# Reshaping a Nanobody Against Thioredoxin

The target was thioredoxin from Eubacteriales: MISVITGETFENEVIKSKEPVLVDFFATWCGPCKMVGPVLEKLSDDYSGKVKFTKLDIDKAEQLAIKHNVFSVPSMLIFKNGEEVGRIVGALPPTEISKKIDELI

The starting nanobody, numbered sequentially along its chain, was: QVQLVESGGGLVQAGGSLRLSCAASGFTVSDARNGWYRQAPGKEREFVAAITPGDGSTYYADSVKGRFTISRDNAKNTVYLQMNSLKPEDTAVYYCAVLLASSYDEGVLLYYWGQGTQVTVSS

Modelled complex:
């Protein structure tokens, strides 16, 4: 399950989270973003209790995307203890995404 | 090759108006997300306005809502920012930017940036 977050909820849902958080910065009209969404939904089940999966629409939180240097979509930023520990850029196969998550948590 | 050329900046008195232009080449403006951003000296870059591909939904920073209007002219392949009721705090370099499909990686869209145009609002 993937939680939708906003610029208003980012601090509490991501920065203050006690578990690692993946944030999928996406746009609703972005083709590659639409392709990776179902992949992340399925992976979120595999990581239940290990990594919290969230998504953030850049059209509704543009200043936050700038603050975190998100200059491409989809960009999946991984946070641990309130700090970005890595990111996954672009629509990748599930095995590539899970491999990168495992390396960072 | 993607190019974005801003123009229309200048010096204007508070309460005045300016229209910025962003002439685009290498892509069709209606196929891309186009936006305006600004950066004042000593401050971080700030989102101003954006227009989405296709239906042209628009988004604005709270600080400019009701005063600024983003639009595009598909025949001229140009994006505009109409800035009315200007205030000294609007003083900044204004950049246009576009979010486009990458020619190098079909699985990602990337931002491309213009060089900026100075807007100075005197009190």

All structures and outcomes here were predicted by computation, and none was checked by experiment.

## Trial 1

With V108E and L109A installed in CDR3, the nanobody was predicted to be a far inferior binder. Leu109 had nestled against target Trp29, Cys30, Pro32 and Val73; alanine kept only the backbone hydrogen bond to Val73. Glu108 left target Gly90 to hydrogen-bond with Ser72, probably poor compensation for uncovering a hydrophobic patch.

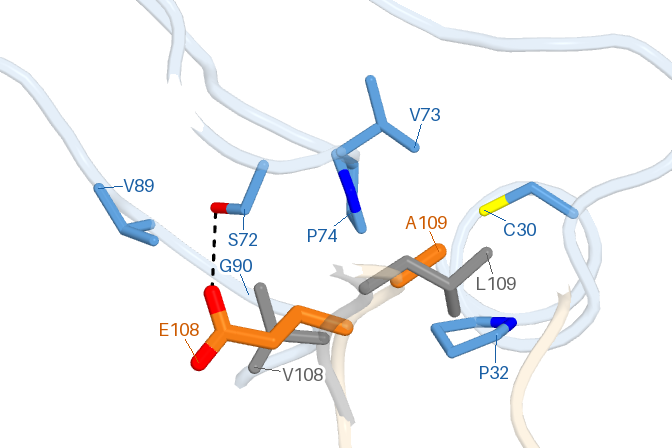
L109A and V108E near target Cys30, Pro32, Ser72 and Val73, with old side chains gray, new ones orange and target residues blue. These views use one predicted model apiece and draw its polar contacts as dashes; only those that persist from model to model count as bonds in the text.

## Trial 2

The binder was altered by G107N and L110K, and its modelled grip tightened. Asn107 kept glycine's backbone bond to target Ala91 and also rested against that residue. Lys110 settled on target Ser72, which leucine had only grazed. Either closer fit could have helped, and both changes entered the working design.

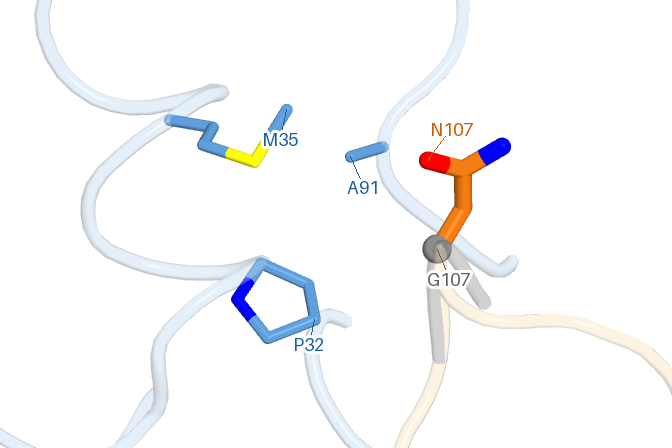
G107N near target Pro32, Met35 and Ala91.

## Trial 3

For the P53V, L99F and N107P variant, expected binding was much weaker than the working design's. Binder positions 53 and 107 kept their partners. Phe99 stayed on target Trp29 but exchanged Val73 for Ile58, Phe71 and Ser72, suggesting that the ring could not sit where leucine had.

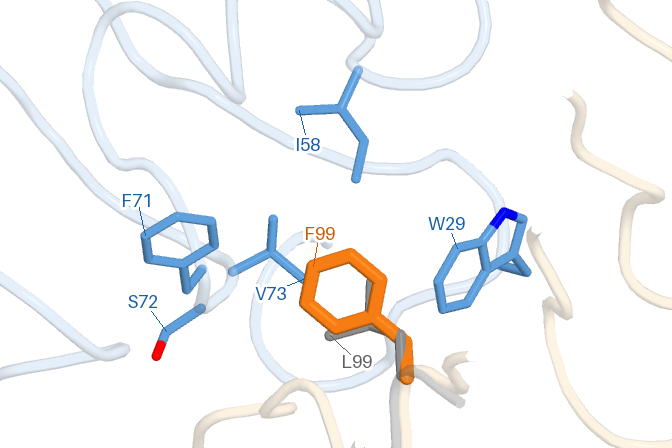
L99F among target Trp29, Ile58, Phe71 and Val73.

## Trial 4

Following A50M, Y59P and L99K, the complex showed severely impaired binding in the model. The binder could not be placed reliably, so the new contacts were unknown. Possible causes included putting a charge where Leu99 had met target Trp29 and Val73, and replacing the CDR2 tyrosine that had covered target Asp59.

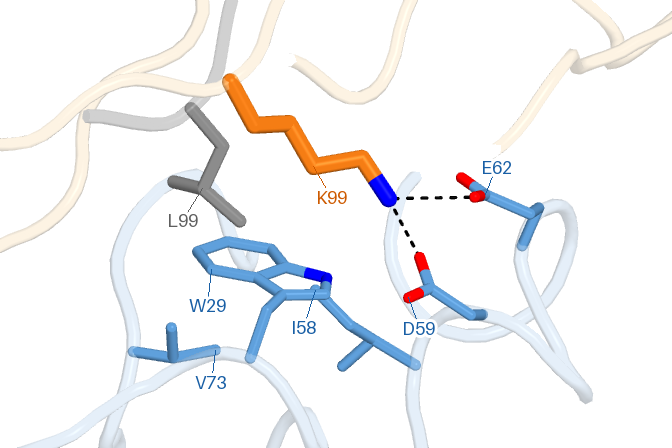
L99K with target Trp29, Ile58 and Val73.

## Trial 5

Carrying L99A and N107R, the binder was predicted to attach much less firmly. Arg107 preserved the contacts with target Ala91, whereas Ala99 reached target Trp29 but no longer Val73. The small methyl group probably left a hydrophobic gap.

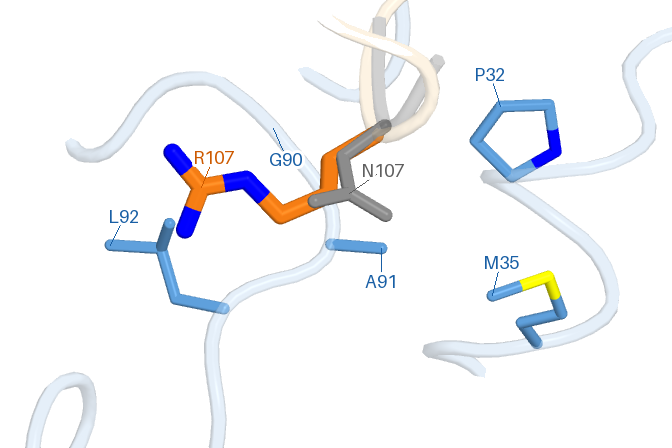
N107R near target Pro32, Met35 and Ala91.

## Trial 6

For the binder carrying N107V, V108I and Y111F, computed association was disfavored relative to the working design. Val107 and Phe111 retained their respective target partners, Ala91 and Phe71, while Ile108 added target Ser72 and Val89 to Gly90. These contacts did not explain the decline.

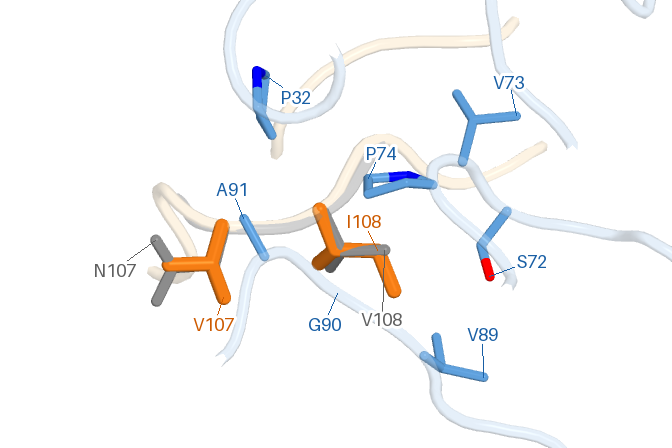
V108I and N107V near target Ser72, Val89, Gly90 and Ala91.

## Trial 7

With N34D, V108M, L109Y and K110T installed, the nanobody was predicted to be a superior binder, and it became the working design. Where lysine had simply leaned on target Ser72, Thr110 hydrogen-bonded to it and to the Phe71 backbone, suggesting that a short hydroxyl side chain suited this loop.

Tyr109 covered target Trp29, Cys30 and Pro32, holding Val73 through the backbone alone. Met108 made only glancing contacts where valine had met target Gly90, and position 34 in CDR1 still had no steady partner. No single change could be credited.

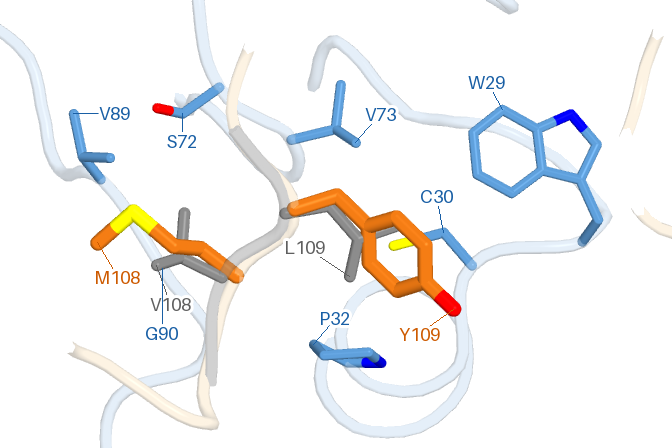
L109Y and V108M near target Trp29, Pro32, Val73 and Gly90.

## Trial 8

The binder was altered by P53V, G54W, Y59N and N107F, and its predicted grip loosened. Asn59 gained hydrogen bonds to target Asp59 and Glu62, but Trp54 found no steady partner and Phe107 kept only its backbone bond to target Ala91. Binder Thr52 also lost target Trp29, and Thr110 its bond to Phe71. The losses apparently outweighed the gains.

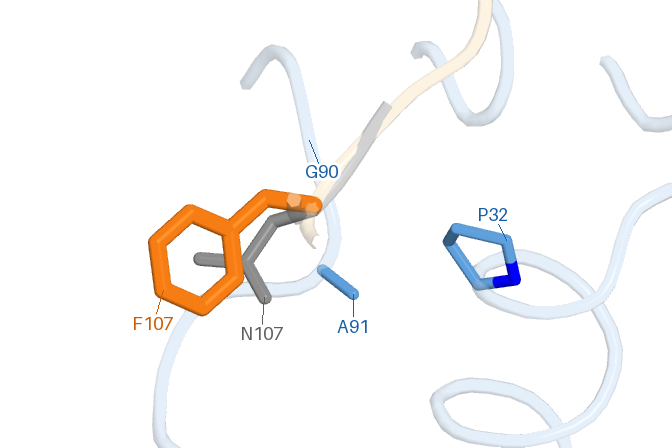
N107F near target Pro32, Gly90 and Ala91.

## Trial 9

For the R33N, Y59K and Y111F variant, binding was expected to be weaker than the working design's. Arg33 in CDR1 had formed salt bridges with target Asp59 and Glu62; neutral asparagine offered this pair only a hydrogen bond to Asp59. Phe111 lacked the hydroxyl that had bonded to Glu62. The acidic patch seemed less well matched, although Lys59 reached the target backbone there.

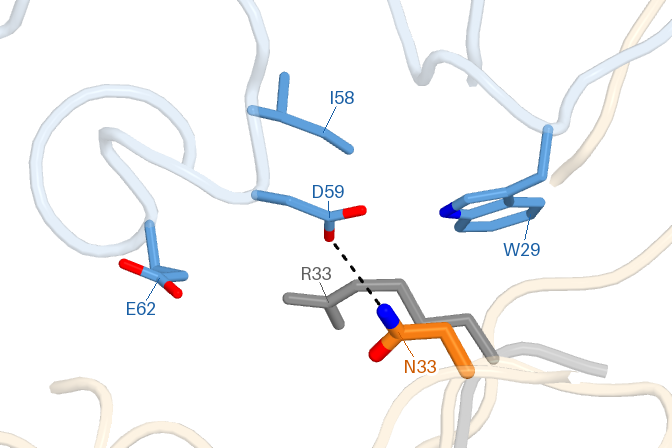
R33N near target Trp29, Asp59 and Glu62.

## Trial 10

Following Y59P, L99I and Y109L, the modelled complex showed impaired binding. Pro59 scarcely reached target Asp59, Ile99 lost target Val73, and Leu109 lost target Pro32. Binder Thr52 also left target Trp29. Thinner packing at several sites was a plausible cause.

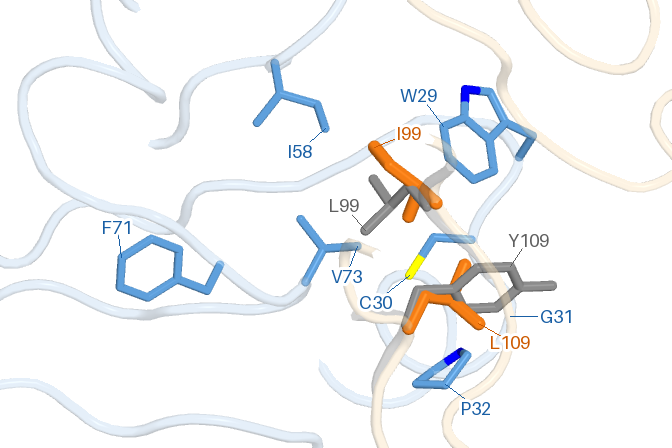
Y109L and L99I near target Trp29, Pro32 and Val73.

## Trial 11

Carrying G54D, L99M, N107K and T110Q, the binder was expected to attach less firmly. Asp54 reached target Trp29, and Met99 added target Ile58 and Ser72 to leucine's partners. However, Lys107 lost target Gly90, and the longer Gln110 forfeited threonine's hydrogen bonds to target Phe71 and Ser72. Extra packing may have been no substitute for those bonds.

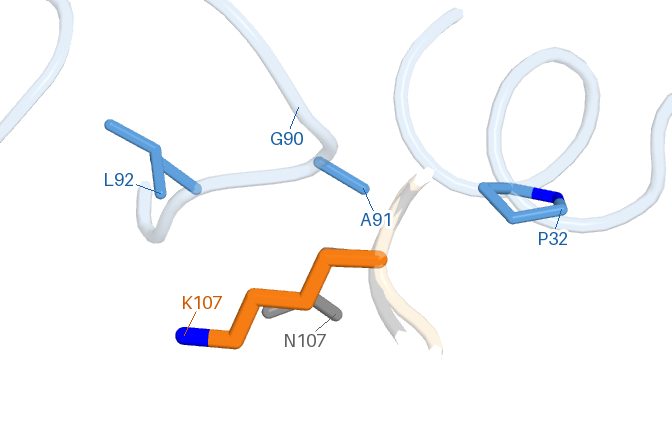
N107K near target Gly90, Ala91 and Leu92.

## Trial 12

For the binder carrying G54R and M108L, predicted association was on par with the working design, which was retained. Arg54 merely brushed target Trp29. Leu108 sat more closely on target Ser72 and Gly90 than methionine had, without evident benefit.

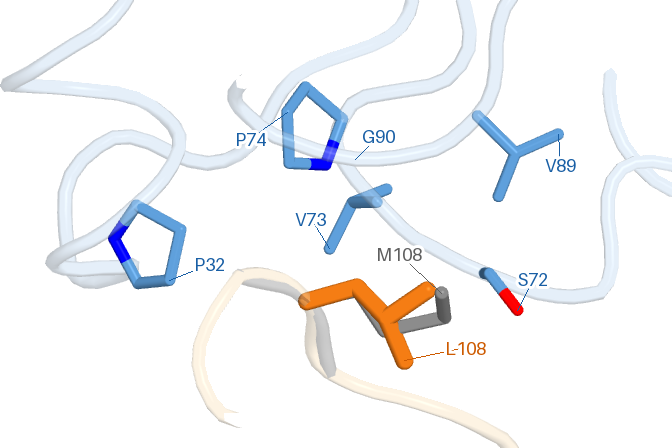
M108L near target Ser72, Val89 and Gly90.

## Trial 13

With A101L, Y104D and E106P installed in CDR3, the nanobody was modelled as a superior binder, and all three changes joined the working design. Unlike alanine, Leu101 reached target Pro32, pairing nonpolar surfaces. Position 104 still lacked a steady partner, and Pro106, like glutamate, only skimmed Pro32. Added burial or a stiffer loop could have contributed, but the effects were not separated.

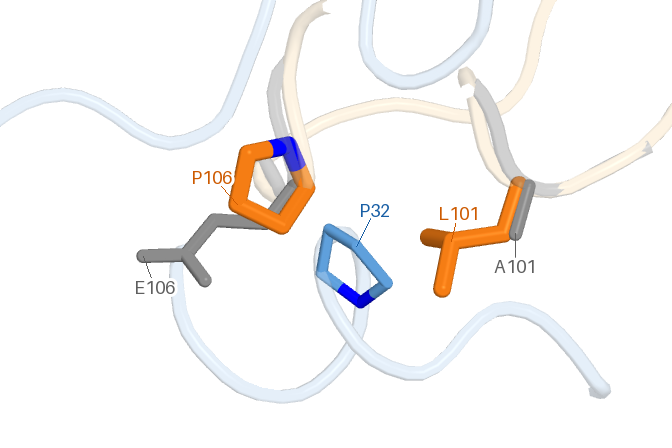
A101L and E106P beside target Pro32.

## Trial 14

The binder was altered by M108Q and Y109F, and its computed grip stayed about as it was. Gln108 hydrogen-bonded to target Ser72. Phe109 kept tyrosine's contacts and added packing against target Val73, suggesting that the hydroxyl was dispensable. Neither change was carried forward.

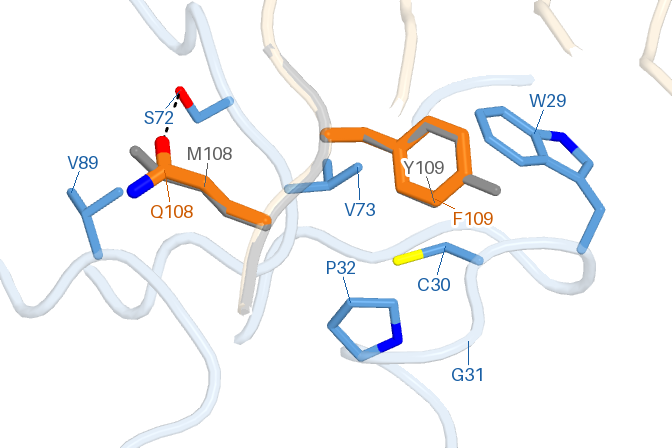
Y109F and M108Q near target Trp29, Pro32, Ser72 and Val73.

## Trial 15

For the T52N and L99V variant, expected binding was weaker than the working design's. Both positions stayed on target Trp29, and Asn52 added a hydrogen bond to target Asp59. The shorter Val99 no longer reached target Val73, a likely cost also seen with alanine.

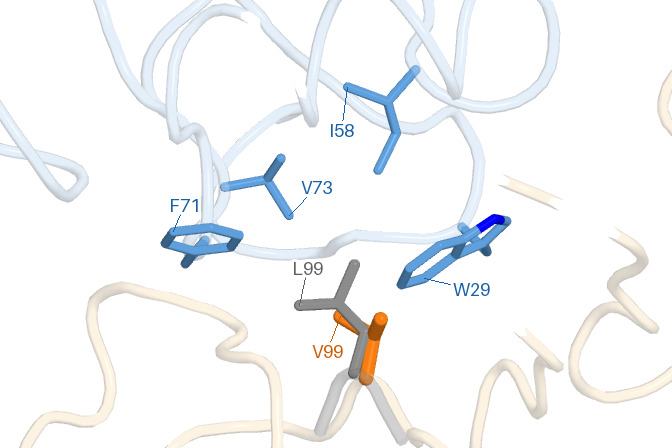
L99V near target Trp29, Phe71 and Val73.

## Trial 16

Following P53W, Y59R and N107G, predicted binding was impaired. Arg59 formed salt bridges with target Asp59 and Glu62, but binder positions 52 and 53 both lost target Trp29, and Leu99 lost Val73. Gly107 kept only the backbone bond to target Ala91. Charge pairing apparently could not offset the lost packing.

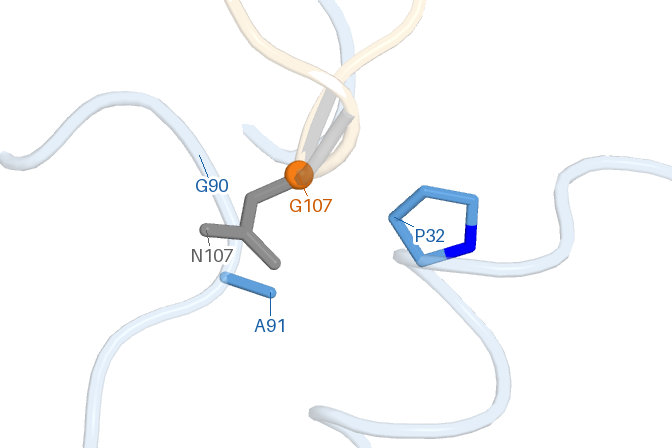
N107G near target Pro32, Gly90 and Ala91.

## Trial 17

Carrying T28S, S57I and L100I, the binder was predicted to attach with about equal firmness, and the working design stood. None of these positions engaged the target steadily before or after. Binder Leu99 lost target Val73 without evident penalty, so that contact alone was unlikely to explain the earlier declines.

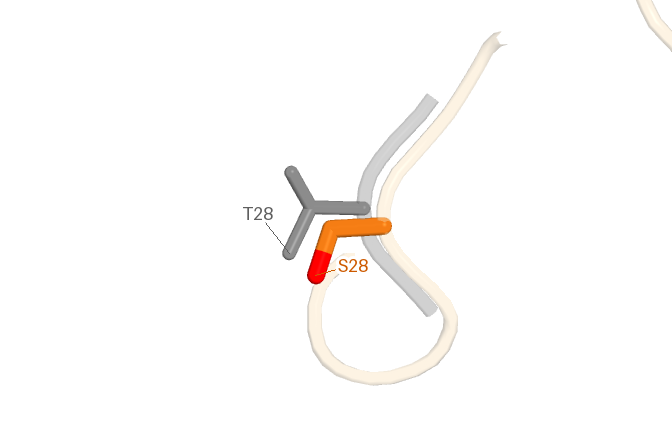
T28S, with no target residue close enough to draw.

## Trial 18

For the binder carrying Y59K, N107F, M108H and T110N, modelled association was strongly disfavored relative to the working design. Lys59 stayed on target Asp59, while Phe107 reached target Met35 and His108 met Val89. Asn110 bonded to target Ser72 but lost the Phe71 backbone. That loss may have mattered, though the contacts hardly explained so large a decline.

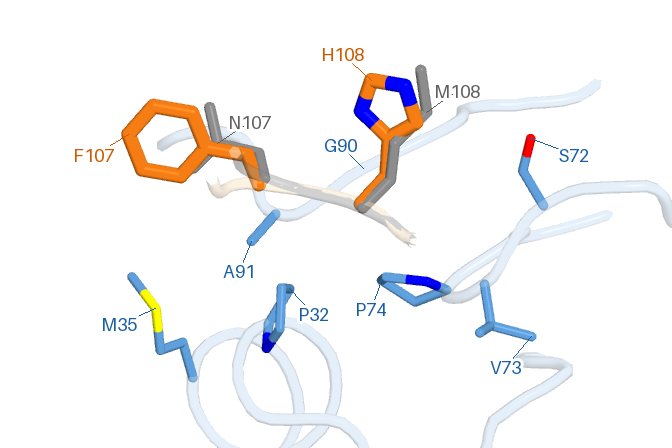
N107F and M108H near target Met35, Ser72 and Ala91.

## What the predictions favored

The best design emerged from trial 13 and was predicted to bind far better than the start. It carried N34D, A101L, Y104D, E106P, G107N, V108M, L109Y and L110T.

Its sequence was: QVQLVESGGGLVQAGGSLRLSCAASGFTVSDARDGWYRQAPGKEREFVAAITPGDGSTYYADSVKGRFTISRDNAKNTVYLQMNSLKPEDTAVYYCAVLLLSSDDPNMYTYYWGQGTQVTVSS

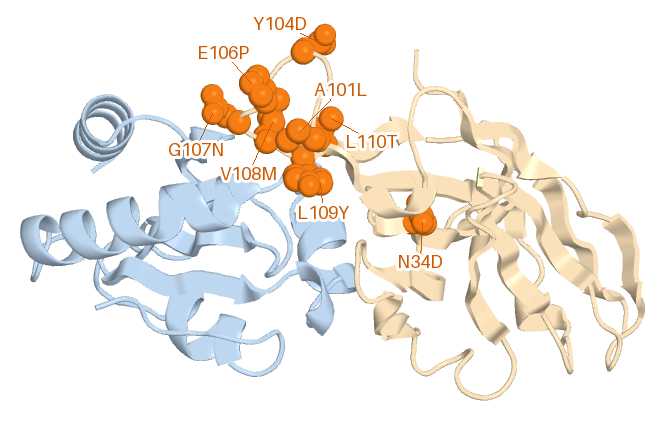
The final complex, with the target pale blue, the binder pale orange and side chains that differ from the start as orange spheres.

The predictions favored hydrophobic cover for target Trp29, Cys30, Pro32 and Val73. The binder supplied it through leucines at 99 and 101 and a large side chain at 109, where tyrosine and phenylalanine both served, with Thr52 and Pro53 also against Trp29. Backbone hydrogen bonds tied binder positions 107, 109 and 111 to target Ala91, Val73 and Phe71, respectively.

The favored polar residues on the binder were Thr110 for bonding to target Phe71 and Ser72, Asn107 against Ala91, and a positive Arg33 opposite Asp59 and Glu62, with binder Tyr59 alongside. Framework Tyr37, Arg45 and Phe47 met a target helix but were never varied. Binder position 108 appeared more permissive, accommodating methionine, leucine or glutamine.

Because changes always came in groups, these preferences remained inferences. The predictions argued against replacing the binder's Leu99, Pro53 or Tyr59, cutting position 109 back to alanine, neutralizing Arg33 or lengthening Thr110, even when the replacement offered new contacts.